Scientist: This site on the Enterocin A Immunity protein from Streptococcus mixes exposed hydrophobic side chains with charged ones. How can a helical minibinder cover the former while satisfying the latter?

The target is MEEKCSELYKAIRNAYEDMTIREDNDLSKILLSASNEVIRSGDAGLSALHLDRQLNLYSIRHDFSLPKGVKSLKQLTQEFAADYRKSKEVSKWIKPLLGE

The starting binder is QTPPELFLELIESIEDPDEVDILPEALEDLLKYIKRNAKKNPKEIISQMIPILKALERLWIKLGGKNEIINDIIDILANALFDLIDELDQ

The predicted pose of the binder on its target:
């Protein structure tokens, strides 16, 4: 398993071990789906991008609050997703905005 | 009218997926405004970004939950909001 994949998977697993998060049906589903994607795809960048989107959508539905137990995970997915976008040219209109 | 007010008005005017292409250009003006004002008035910027993100989510759902332009805009603005909130918490 690639080093970034191992780091992402470990962060997801650590967040999932928090009881508050396991009792949250929406967030636990997001984390389980993300861990399966990391293992199945082996693509840390794309998996982090997808997880970061799901955490952002979750936050919008929850008054822009994320449980403390996922804060470290959110920082990691945000970093990996930003790196992925720069390396893959996901959208040309986004790249100038990311550089500032 | 400020860039956040204009951007929100544009989001609310969109009825079809074909119309979302107006948002990327307007987003540039919004991001410049946020960058200029976040140091001085971070709480005000946060309060302006919240209704925009909620309107973007409603639009995303209205258009079928698959529009990649809206997804990318939500990603950019939500992450900028988290960065501001994290900075205030320090």

Colleague: Structures and outcomes here all come from computation, with nothing measured in an assay. Each round alters the binder and compares it with the working design, the best so far.

Scientist: In the binder's third helix, E57 rests against target I60. Is E57Y predicted to bind more strongly?

Colleague: Yes, it appears to. Tyrosine reaches target L57 as well as I60, and its ring probably suits this hydrophobic patch better than a carboxylate. Binder K35 loses its salt bridge to target E100, but Y57 enters the working design.

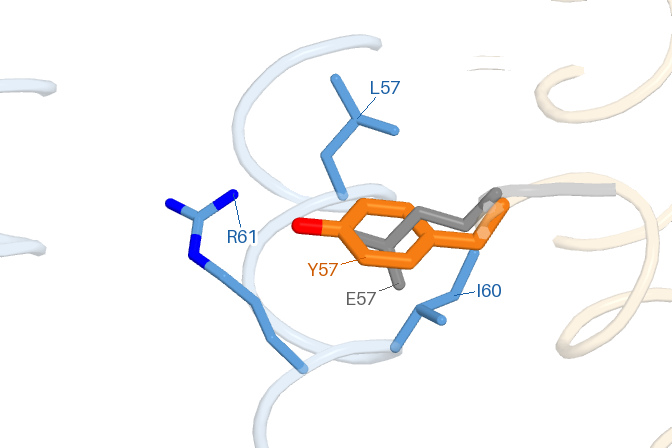
E57Y beside target L57, I60 and R61, with the old side chain gray, the new orange and target residues blue. Throughout, dashed lines are the polar contacts of just the one model drawn; a bond that most other predictions lack is treated as absent in the text.

Scientist: Binder E19, in helix two, has no stable contact with the target. If we make E19Q, do we lose affinity?

Colleague: No, predicted affinity is kept. Glutamine makes no lasting contact either, so this charge seems unimportant. E19 stays.

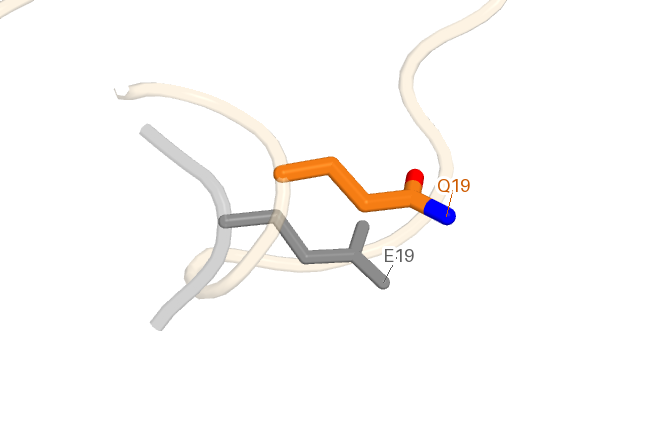
E19Q, with no target residue near enough to show.

Scientist: In helix four, D83 hydrogen-bonds to target Q78. Does D83N favour or disfavour binding?

Colleague: It favours binding in the model, and is carried forward. The neutral amide keeps that bond. Binder D72 gains a salt bridge to target R85, while it and binder E68 lose theirs to target R53. These mixed changes do not clearly explain the gain.

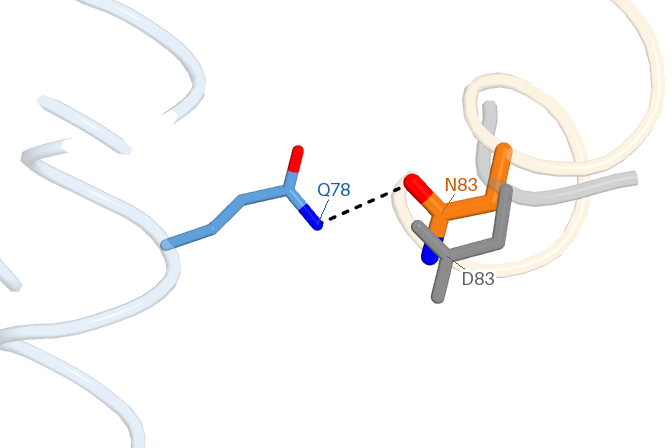
D83N beside target Q78.

Scientist: P24, in helix two, lies against target W93. Is P24A predicted to bind more tightly?

Colleague: No, it appears comparable. Alanine still touches W93, suggesting that the proline ring is dispensable. We keep P24.

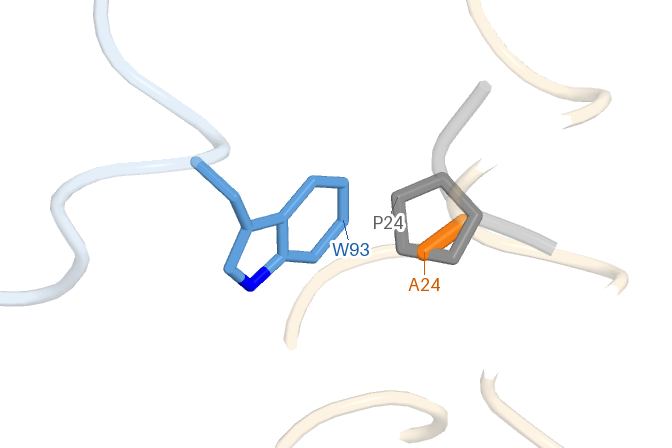
P24A beside target W93.

Scientist: N71, in helix four, leans on target R53. Does N71A cost affinity?

Colleague: No, computed affinity holds. Alanine also meets R53, and binder E68 and D72 recover their salt bridges to it, though binder D75 now sits near the like charge of target D52. The amide seems unnecessary, but the working design is unchanged.

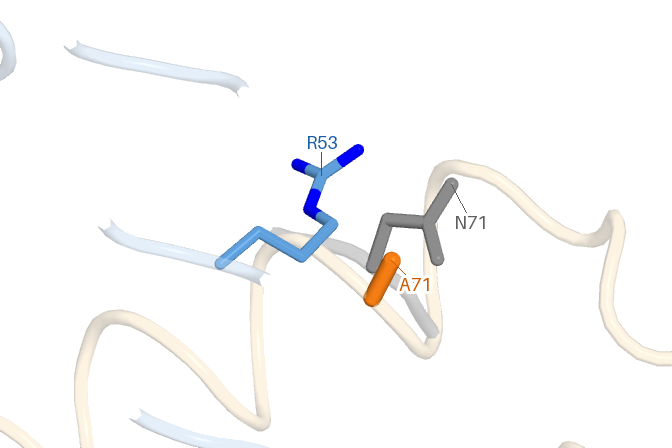
N71A beside target R53.

Scientist: How does N71G, which removes that side chain altogether, affect binding?

Colleague: It favours predicted binding, and we keep it. The backbone at G71 hydrogen-bonds to target R53, which also pairs with binder D72 and touches binder D75. Alanine restores the D72 bridge too, without benefit, so the likelier cause is that glycine lets the arginine reach the backbone.

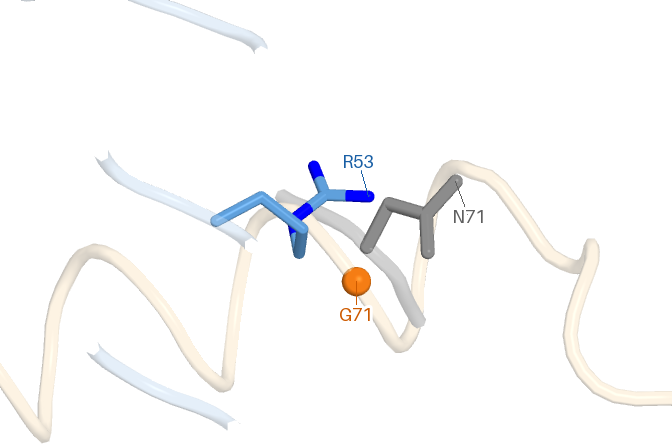
N71G beside target R53.

Scientist: Binder D72 bridges to target R53 and R85, hydrogen-bonds to S91 and touches W93 and I94. Is D72E expected to bind more strongly?

Colleague: No, it appears similar. Glutamate loses the S91 bond but keeps the rest, so either acid seems able to serve the arginines. D72 remains.

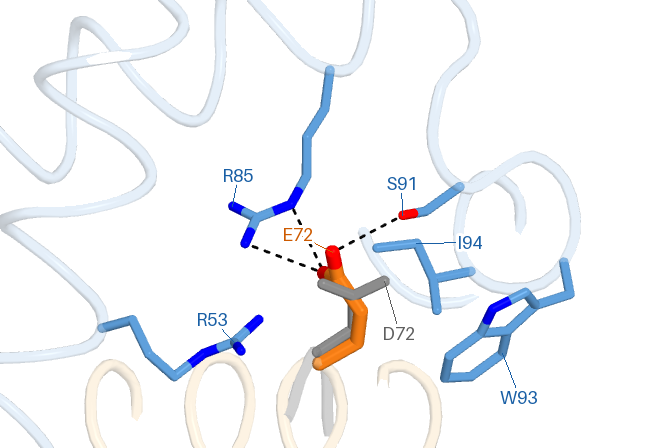
D72E among target R53, R85, S91, W93 and I94.

Scientist: E44, in helix three, has no persistent partner on the target. Do we lose affinity with E44K?

Colleague: No, modelled affinity is preserved. Lysine finds no partner either, which probably explains why reversing the charge matters so little. We retain E44.

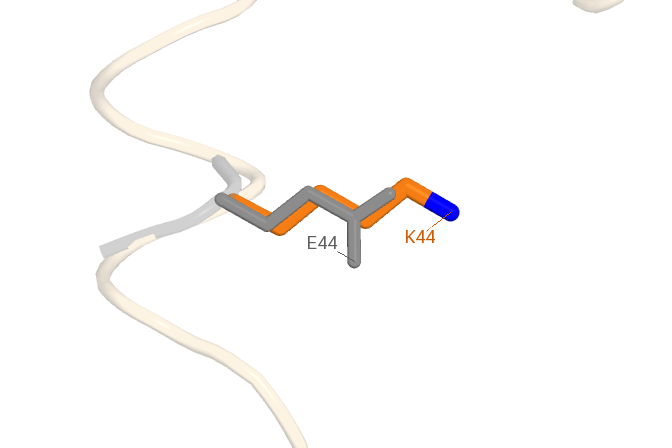
E44K, with no target residue close enough to draw.

Scientist: I73, in helix four, sits against target W93. Does I73M help or hinder binding?

Colleague: Neither, by prediction. Methionine covers the same tryptophan, so a flexible hydrophobic chain apparently does as well as a branched one. I73 stays.

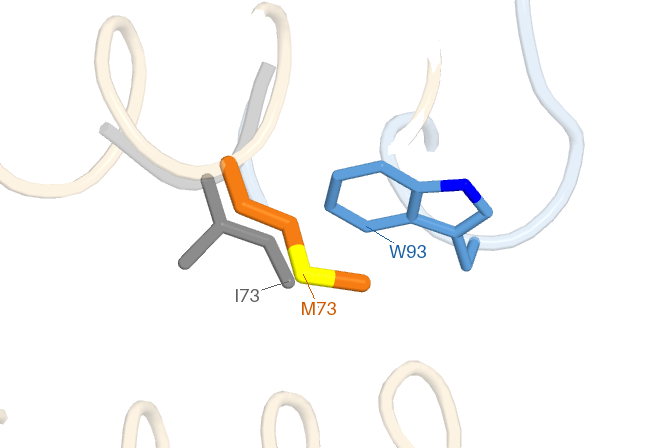
I73M beside target W93.

Scientist: Binder L53, in helix three, nestles against target I60 and F64. Is L53W predicted to bind more strongly?

Colleague: No, it appears to bind far more weakly, so leucine stays. Tryptophan touches the same residues, but other contacts disappear: binder Y57 with target R61, binder I74 with target L57, and the hydrogen bond from binder N79 to target N56. The bulky ring probably wedges the surfaces apart.

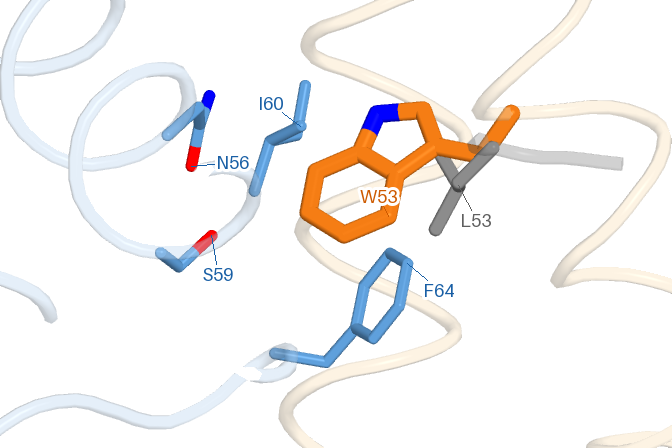
L53W among target N56, S59, I60 and F64.

Scientist: N79, in helix four, hydrogen-bonds to target D52, N56 and K74 and touches Q78. Does affinity fall with N79L?

Colleague: No, it is predicted to hold. Leucine retains only the Q78 contact, and binder F82 slips off target L66. Those hydrogen bonds may add little net stability, since polar groups give up water to form them. We keep N79.

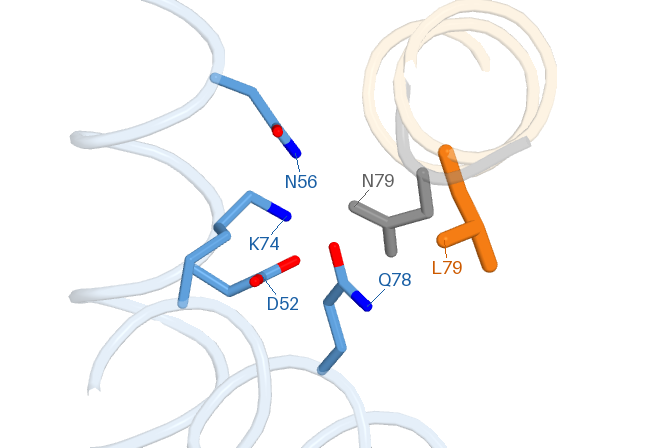
N79L among target D52, N56, K74 and Q78.

Scientist: In helix three, binder I50 contacts target F64, and binder W60 contacts target L57. What do I50K and W60Y do together?

Colleague: They favour binding in the prediction, and both are adopted. K50 still lies against F64, presumably through its hydrocarbon stem. Y60 keeps the L57 contact and adds a hydrogen bond to target R53, although some packing elsewhere is lost. That bond could contribute, but neither replacement can be credited alone.

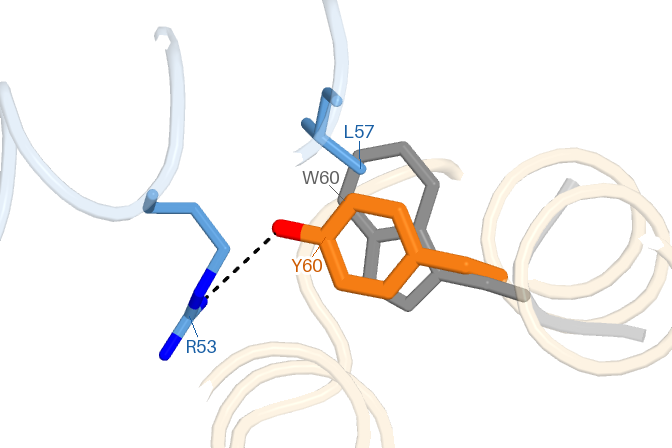
W60Y beside target R53 and L57.

Scientist: Binder I74, in helix four, also touches target L57. Is I74H predicted to bind more tightly?

Colleague: No, it appears weaker, so I74 remains. Histidine touches target N56 as well as L57, and binder F82 shifts from target L66 towards N56 and S59. A polar ring is probably a poorer partner for leucine, despite the added contacts.

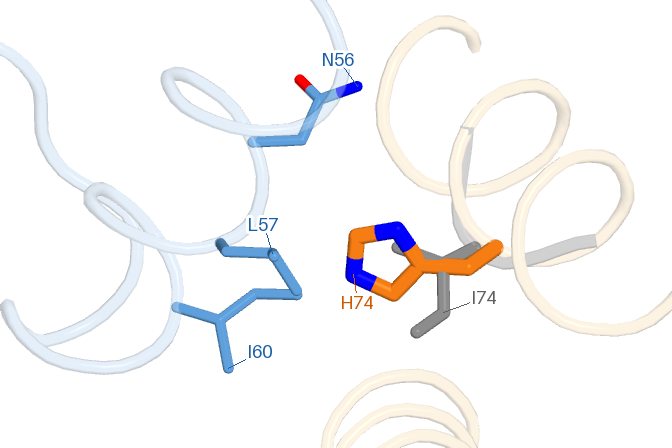
I74H beside target N56, L57 and I60.

Scientist: I11, in helix one, makes no sustained contact with the target. Would I11V cost affinity?

Colleague: No, expected affinity is maintained. Valine also stays off the interface, where trimming a methyl group seems harmless. We keep I11.

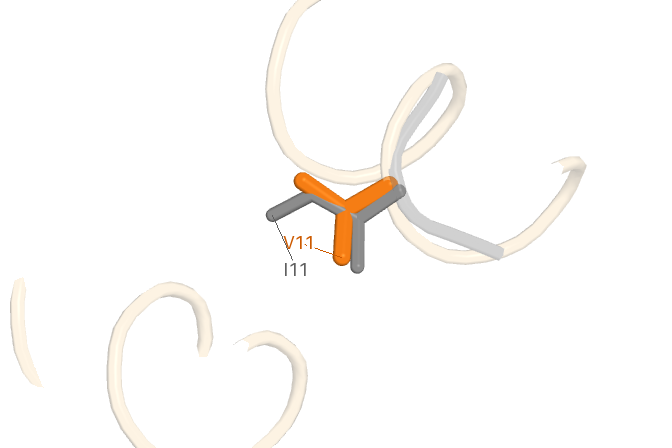
I11V, with no target residue within drawing range.

Scientist: L30, in helix two, lacks a regular target partner, while binder D72 engages target R53, R85, W93 and I94. Does L30F with D72E favour binding?

Colleague: The model shows neither gain nor loss, and neither is adopted. F30 finds no partner, and E72 keeps those contacts. Binder K35 regains its bridge to target E100, while binder L27 and I76 leave target W93, changes that may offset each other.

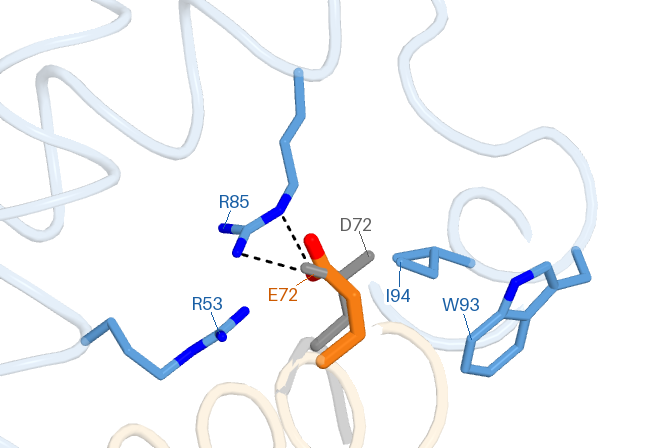
D72E among target R53, R85, W93 and I94.

Scientist: Binder N79 has its hydrogen bonds to target D52, N56 and K74, and I85, in the same helix, only grazes target F64. Is N79D with I85V predicted to bind more strongly?

Colleague: No, it appears comparable, so both are left out. D79 keeps the N56 bond and forms a salt bridge with K74, but sits near the negative D52, so attraction and repulsion may cancel. V85 has no lasting contact. Their separate effects are unknown.

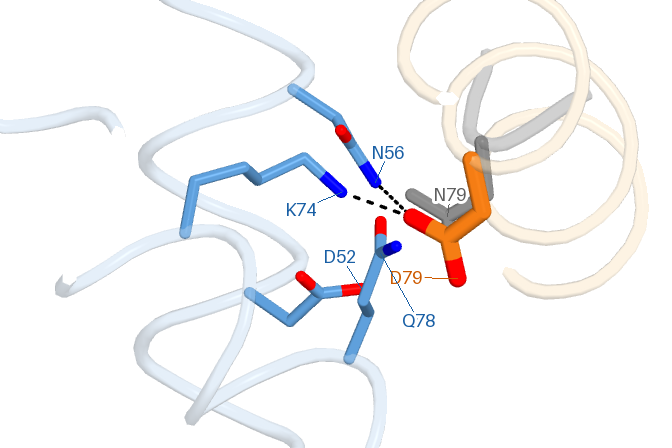
N79D among target D52, N56, K74 and Q78.

Scientist: Which design is best overall?

Colleague: The one carrying I50K, E57Y, W60Y, N71G and D83N. It is predicted to bind far better than the start, with a confidently modelled interface.

Its sequence is QTPPELFLELIESIEDPDEVDILPEALEDLLKYIKRNAKKNPKEIISQMKPILKALYRLYIKLGGKNEIIGDIIDILANALFNLIDELDQ

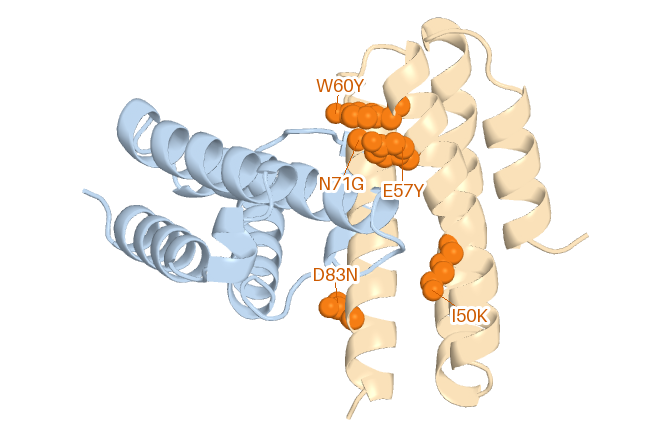
The final complex, with the target pale blue, the binder pale orange and side chains that differ from the start as orange spheres.

Scientist: What does this target want from a binder?

Colleague: The predictions favour nonpolar cover for target L57, I60 and F64, with tyrosine at binder position 57, leucine at 53 and isoleucine at 74. Lysine at 50 and tyrosine at 60 are favoured as a pair. Around target W93, I94 and L97, the model places binder P24, L27, L31, I73 and I76, with alanine tolerated at 24 and methionine at 73.

Target R53 and R85 are met by acids at binder 72 and 75, with binder E68 also reaching R53. Glycine is preferred at 71, where its backbone can bond to R53. Asparagine is preferred to aspartate at binder 83, facing target Q78, while binder 79 is permissive despite its polar surroundings.

The predictions offer little from the replacements tried away from the interface. They argue against histidine at binder 74 and, most strongly, against the bulk of tryptophan at binder 53.